Biochemist: Our target is a C-type lectin domain-containing protein from Percomorphaceae, possibly just one domain: MFWSGSVPHDFQWVDAEHACIKVGGNLASIHSPEENVFLAQLIERVTGHRLHTWIGGHDAVREGTWLWSDGTEFDYVRWSLGEPNNYGIEHCIEMNWGGNYWNDQKCHHGKPFVCAKDL

The starting minibinder is: GVKVLVANPEEVLIEIETDADNSEAMEKAFEEAKKKARELMKEYGVDMVFIIFVKNGKKEVVIPFYKQ

Co-folded model of the target and the binder:
């Protein structure tokens, strides 16, 4: 009945993760400032904008306990000033907030996304 | 190289293998990928394709590219 491709460019976090899994990856994890800058630049070059973009970080299982959906260690952060502010329902990480920083956001909001896979 | 992978009618995949450390080659790859993506979206009647970048043979990064 409804097609997923007629919804504009924006996916809820879980739908983005499913799309990444379908292509053999996960929503991207970020483990260094170099990786953060690389992804931000890649998004801008492909789309023309530094879009607020889903990445694989979440604390949906337990508030304040951040995990990457790809199972890698959560060993780097780039939170924007005052973030995560977590109004109790903002459990997913978007990048490119206020530059190349991260923000916690409501997981059901639709956003563009980036997937990654280690080879 | 640009590789077309079709997962289903709503998900068309393009793979670009390039060295992310060379900005001139990367810019060329971006423009080639965007051109191919537009062609494929028209050919398959889809609003979105996935562009796959392989960085230094070690990491694939996948970005959805939408109809403009």
């Amino acid at each position: 009945m409804f097609w997923s491709g007629s919804v504009p460019h924006d996916f809820q976090w879980v739908d983005a993760e499913h799309a990444c899994i379908k292509v053999g990856g996960n929503l991207a994890s970020i483990h260094s400032p170099e990786e953060n800058v690389f992804l931000a630049q890649l998004i801008e070059r492909v789309t023309g904008h530094r879009l607020h973009t889903w990445i694989g970080g979440h604390d949906a299982v337990r508030e304040g306990t951040w995990l990457w959906s790809d199972g890698t260690e959560f060993d780097y952060v780039r939170w924007s000033l005052g973030e995560p502010n977590n109004y109790g329902i903002e459990h997913c990480i978007e990048m490119n907030w206020g530059g190349n920083y991260w923000n916690d956001q409501k997981c059901h909001h639709g956003k563009p996304f980036v997937c990654a896979k280690d080879l | 190289g640009v590789k077309v992978l079709v997962a289903n009618p709503e998900e068309v995949l393009i793979e670009i293998e390039t060295d992310a450390d060379n900005s001139e080659a990367m810019e060329k790859a971006f423009e080639e990928a965007k051109k191919k993506a537009r062609e494929l979206m028209k050919e398959y009647g889809v609003d979105m394709v996935f562009i796959i970048f392989v960085k230094n043979g070690k990491k694939e990064v996948v970005i959805p590219f939408y109809k403009q």

How does it sit?

Structural biologist: Its fourth strand forms backbone hydrogen bonds with target C115, K117 and L119, while its first helix and neighboring strands cover the target helix bearing F38, L42, R45 and V46. All structures and outcomes here are computed, not measured.

Biochemist: In the first round, the binder takes E10D, in a loop without steady target contact, and F50I, on strand 3 against target F113. A help, a hindrance, or neither?

Structural biologist: A predicted hindrance. No reliable pose emerges, and neither replacement can be blamed alone. The start remains the parent sequence, meaning the best so far.

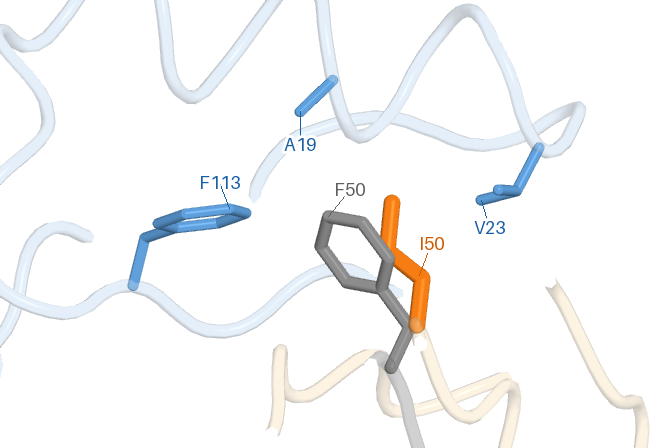
F50I near target A19, V23 and F113, with the old side chain gray, the new orange and target residues blue. In every panel, a dashed line is a polar contact in that particular model; the discussion ignores those that don't recur across predictions.

Biochemist: K55, on strand 3, rests against target F38. How would K55R change the interaction?

Structural biologist: It likely wouldn't, by the predictions. Arginine keeps that contact, plausibly because it is another long, positive side chain. Binder D47 also meets target H9.

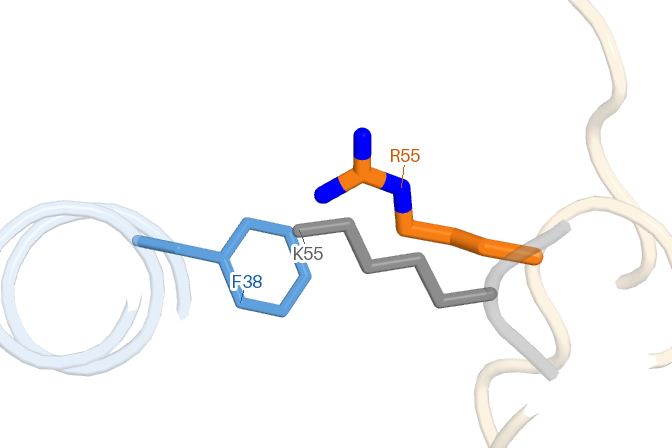
K55R beside target F38.

Biochemist: F30, on helix 1, touches target L42, R45 and V46. Does F30I make a better or worse binder?

Structural biologist: A far better one, as modelled, and it becomes the parent sequence. Isoleucine keeps R45 and V46, so a compact branched group may fit this helix more comfortably than a ring.

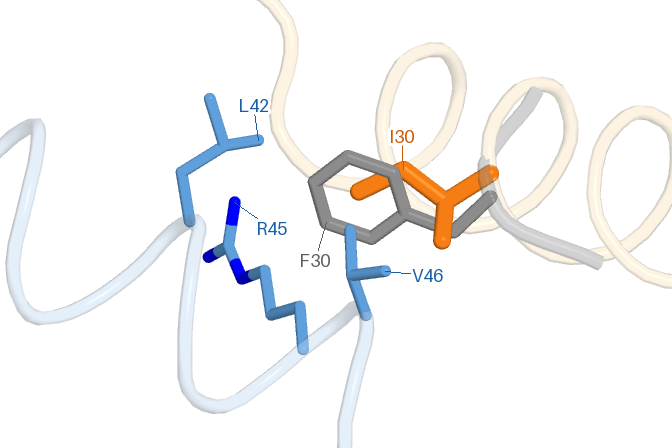
F30I facing target L42, R45 and V46.

Biochemist: K34, on the same binder helix, touches target V46. Does K34E weaken or strengthen the association?

Structural biologist: It is predicted to weaken it. Glutamate instead meets target W3 and S4, hydrogen bonding to S4, while binder I63 and F65 lose target I43 and V46, respectively. The new contacts seem poor compensation for that hydrophobic packing.

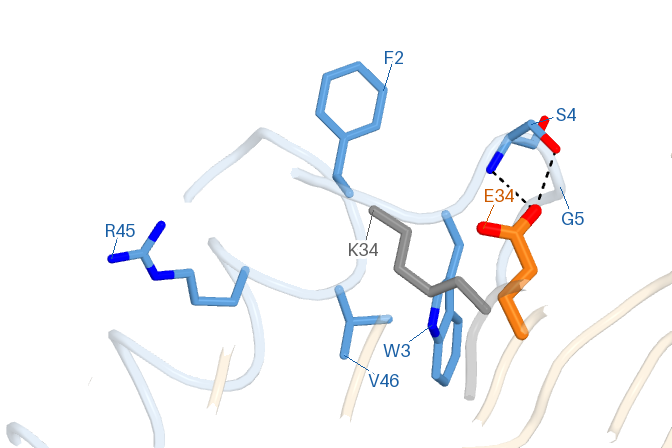
K34E with target W3, S4, R45 and V46.

Biochemist: E11, on strand 2, forms a salt bridge with target K22. Does E11L compromise binding?

Structural biologist: Yes, in the prediction. Leucine only grazes target K22 and V23, probably too little to repay the lost charge pair.

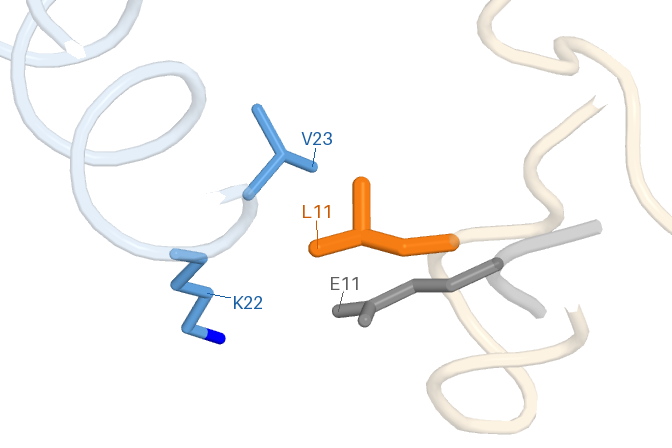
E11L near target K22 and V23.

Biochemist: Loop residue G57 brushes target L119, and K59 on strand 4 pairs with target E35. What is your verdict on G57L with K59A?

Structural biologist: A large predicted hindrance, leaving no dependable pose. Alanine cannot make the salt bridge, and leucine may strain a turn suited to glycine, but their effects aren't separated.

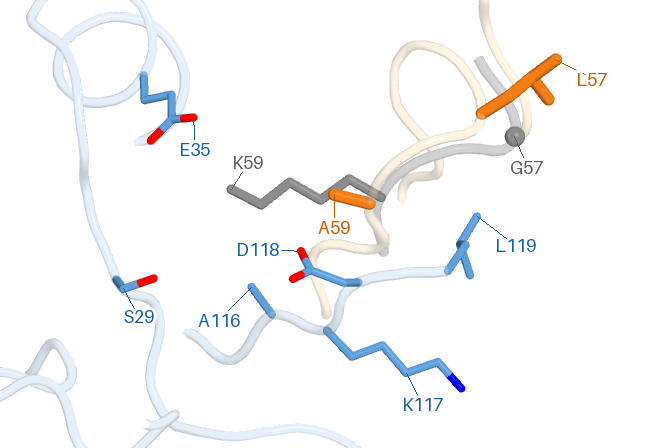
G57L and K59A with target E35, K117, D118 and L119.

Biochemist: Loop residue D47 has no consistent partner, while P64 on strand 4 touches target F113. How would D47N with P64A change the interaction?

Structural biologist: It is expected to weaken greatly, and the binder can't be placed with confidence. Losing proline's packing and rigidity could explain that, though D47N may contribute.

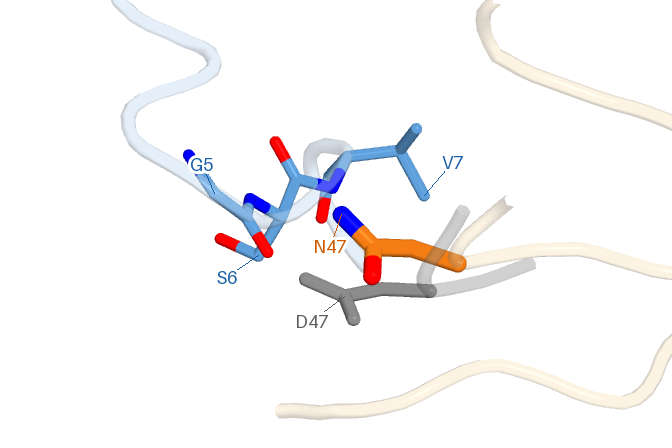
D47N, overlaid on the parent's pose, near target G5, S6 and V7.

Biochemist: I63, on strand 4, nestles among target L42, I43 and V46. Better or worse with I63M?

Structural biologist: A worse binder, by prediction. Methionine retains I43 and V46 but loses L42. Isoleucine's branched shape probably fills this space better and suits a strand.

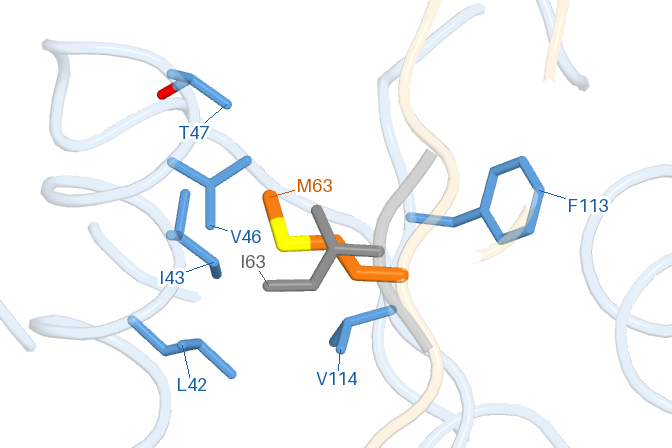
I63M among target L42, I43, V46 and F113.

Biochemist: F53, on strand 3, contacts target L42 and V46. Does F53Y weaken or strengthen the association?

Structural biologist: Neither, as computed. Tyrosine touches target F38 and L42, and binder M26 and I30 also reach L42. Either ring appears adequate, and the parent sequence keeps F53.

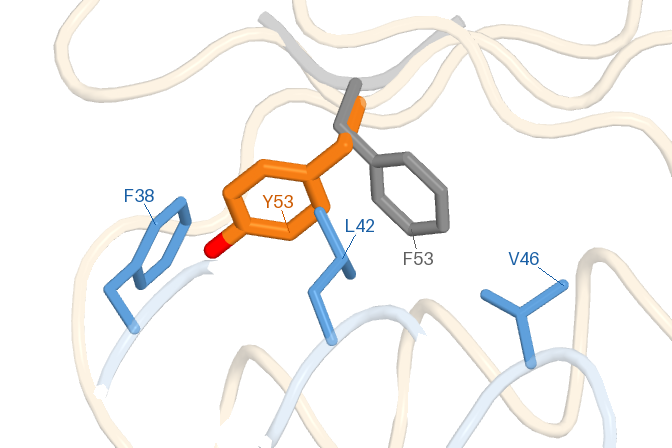
F53Y beside target F38, L42 and V46.

Biochemist: Its neighbor I52 makes no lasting target contact. Does I52K compromise binding?

Structural biologist: No, it's a predicted improvement, and it carries forward. Lysine has no steady partner in this round either, so the contacts don't explain the gain.

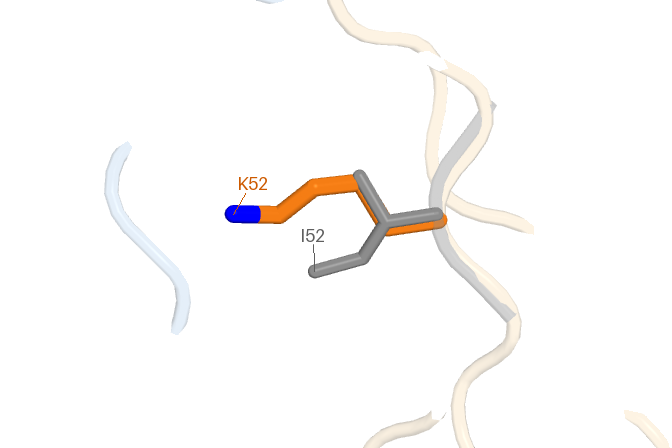
I52K, with no target residue close enough to draw.

Biochemist: V6, on strand 1, lacks a regular partner, and F50 lies against target V23 and F113. Is V6K with F50L a help or a hindrance?

Structural biologist: A large predicted help, and both enter the parent sequence. K6 skims target K22, and L50 keeps F113. Binder L13 gains target V23, and binder Y66 gains target P8 and P112. The sheet may settle more snugly, but neither replacement earns the credit alone.

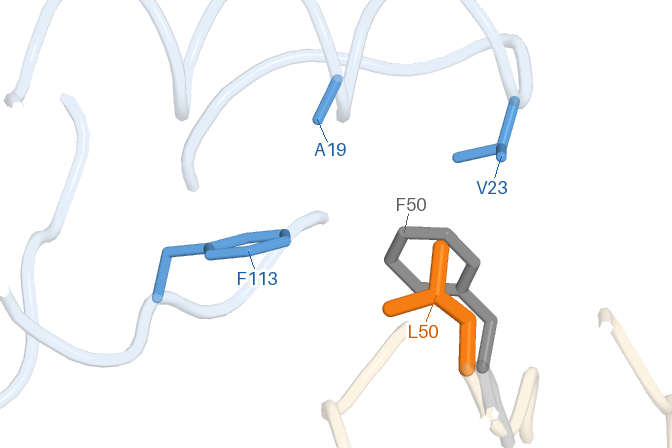
F50L near target A19, V23 and F113.

Biochemist: V61, on strand 4, touches target L39 and L42. How would V61I change the interaction?

Structural biologist: Hardly at all, the prediction says. Isoleucine adds target F38. Binder K59 gains a salt bridge to target D118, but binder E27 loses its own to R45, so the changes may cancel.

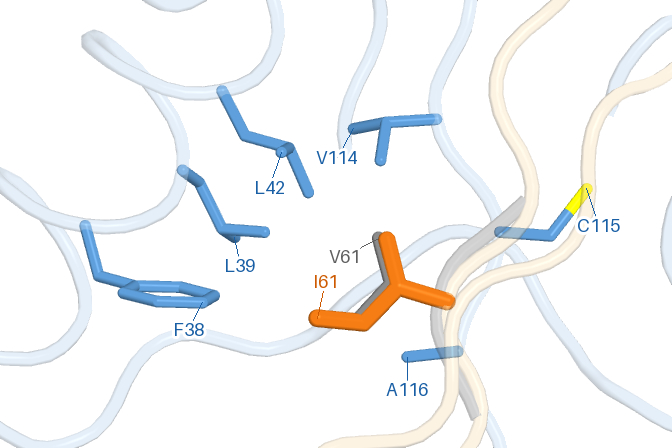
V61I among target F38, L39 and L42.

Biochemist: Binder I30 now contacts target L42, R45 and V46. Does I30Y give a better or worse binder?

Structural biologist: A worse one, as modelled. Tyrosine holds L42 and R45 but loses V46. Both aromatics tried here trail isoleucine, suggesting that rings fit awkwardly.

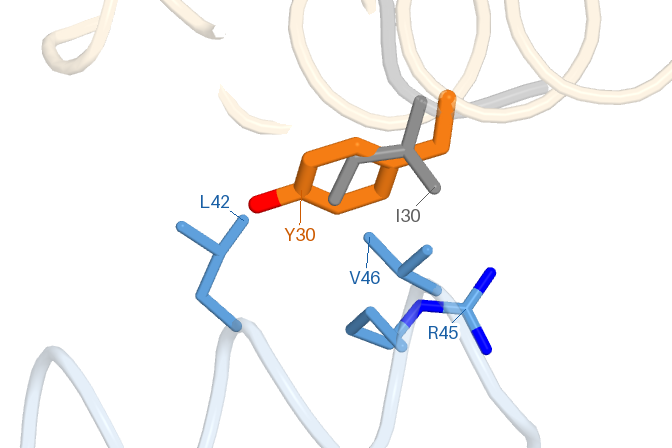
I30Y facing target L42, R45 and V46.

Biochemist: L13, on strand 2, touches target V23, while V62 on strand 4 lies against target C115 and bonds to its backbone. Does L13I with V62N weaken or strengthen the association?

Structural biologist: It sharply weakens the predicted association. I13 scarcely reaches V23, while N62 keeps both interactions with C115. Looser packing or a partly buried polar amide could be responsible, and this round can't distinguish them.

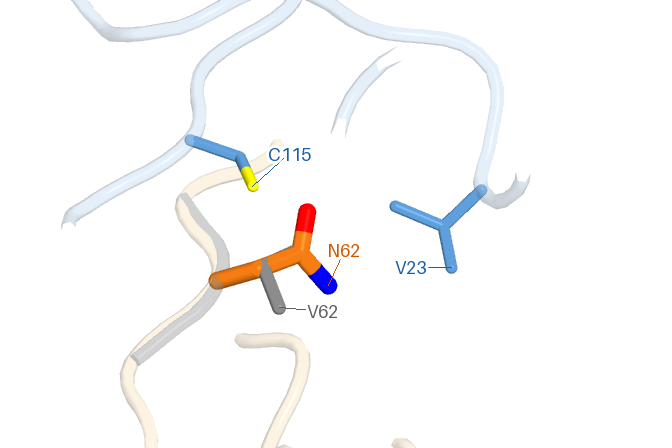
V62N beside target V23 and C115.

Biochemist: Back to K55, against target F38. Does K55L compromise binding?

Structural biologist: No, predicted binding improves, and the parent sequence adopts it. Leucine keeps F38, which binder A20 now touches too. That ring probably prefers a nonpolar neighbor to lysine or arginine.

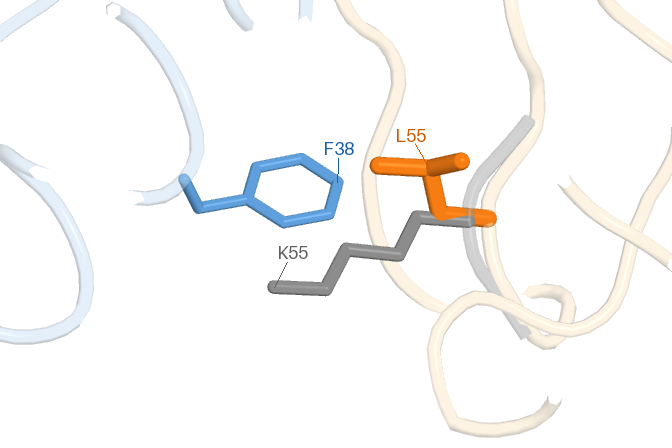
K55L beside target F38.

Biochemist: K58, on strand 4, shares a backbone hydrogen bond with target L119. Your verdict on K58W?

Structural biologist: Neither help nor hindrance is predicted. Tryptophan preserves the bond and reaches target F38. This position may contribute mainly through its backbone.

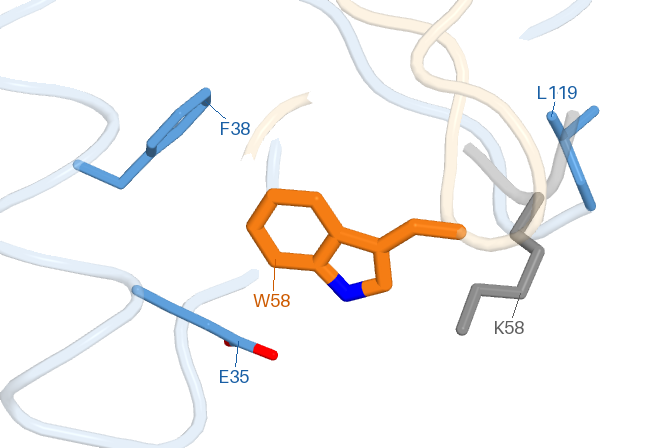
K58W with target E35, F38 and L119.

Biochemist: M48, on strand 3, leans on target H9 and F11. How would M48F change the interaction?

Structural biologist: No real change is expected. Phenylalanine meets the same pair, so either hydrophobic side chain seems sufficient.

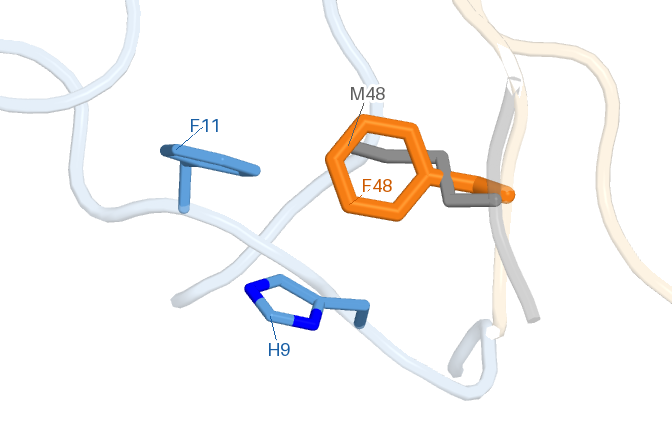
M48F near target H9 and F11.

Biochemist: Binder L55 sits against target F38. Better or worse with L55I?

Structural biologist: Neither; predicted binding stays comparable. Isoleucine retains F38, and binder M26 joins it. Nonpolar character seems to matter more here than branching.

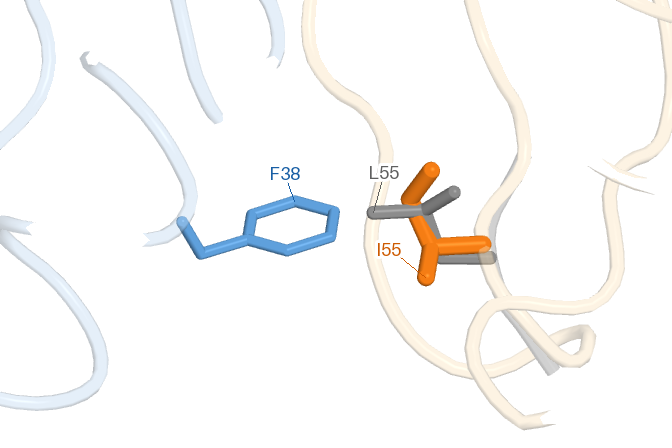
L55I beside target F38.

Biochemist: E27, on helix 1, forms a salt bridge with target R45. Does E27N compromise binding?

Structural biologist: No, it matches the parent sequence in the prediction. Asparagine hydrogen bonds to R45, apparently an adequate substitute for the charge pair. E27 stays.

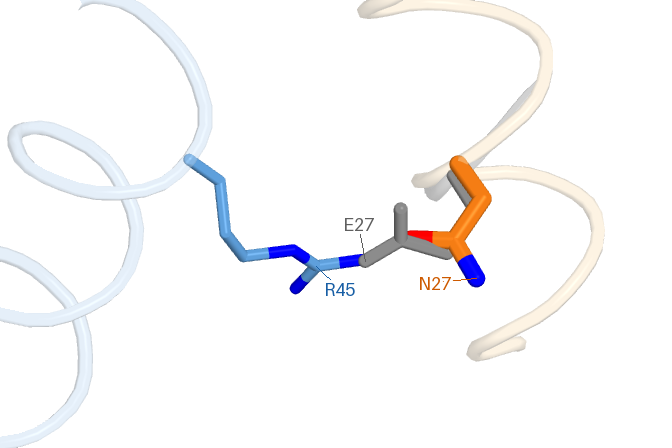
E27N beside target R45.

Biochemist: Which design ranks highest overall?

Structural biologist: The one carrying V6K, F30I, F50L, I52K and K55L: GVKVLKANPEEVLIEIETDADNSEAMEKAIEEAKKKARELMKEYGVDMVLIKFVLNGKKEVVIPFYKQ

It is predicted to bind far better than the start. Its interface is confidently modelled, and there binder K52 hydrogen bonds to the backbone of target V23.

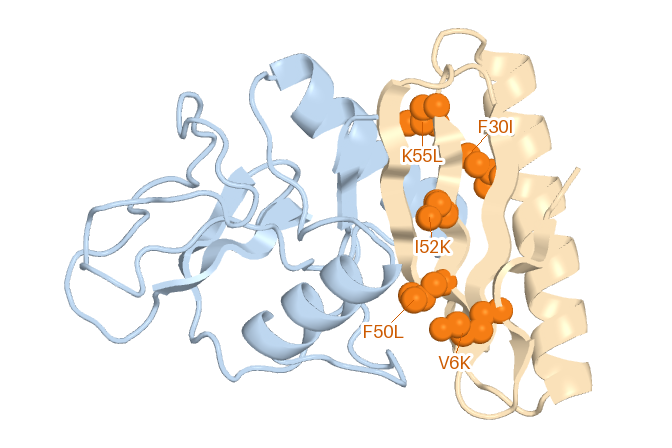
The whole final complex, with the target pale blue, the binder pale orange and side chains differing from the start as orange spheres.

Biochemist: So what does this target want from a binder?

Structural biologist: The predictions favor a strand pairing with the backbone of target C115, K117 and L119, flanked by well-fitted hydrophobic groups. Against the target helix, they favor branched aliphatic residues at binder positions 30, 61 and 63, an aromatic at 53, and leucine or isoleucine at 55 beside target F38. On the other flank, binder L50 and P64 cover target F113, methionine or phenylalanine at 48 meets target H9 and F11, and binder Y66 lies against target P8 and P112. Around the rim, they favor glutamate at 11 for target K22 and accept glutamate or asparagine at 27 for R45.

They disfavor aromatics at binder position 30, glutamate at 34, leucine at 11 and methionine at 63. Keeping binder L13, G57, K59, V62 and P64 also looks prudent, though that evidence comes only from paired replacements.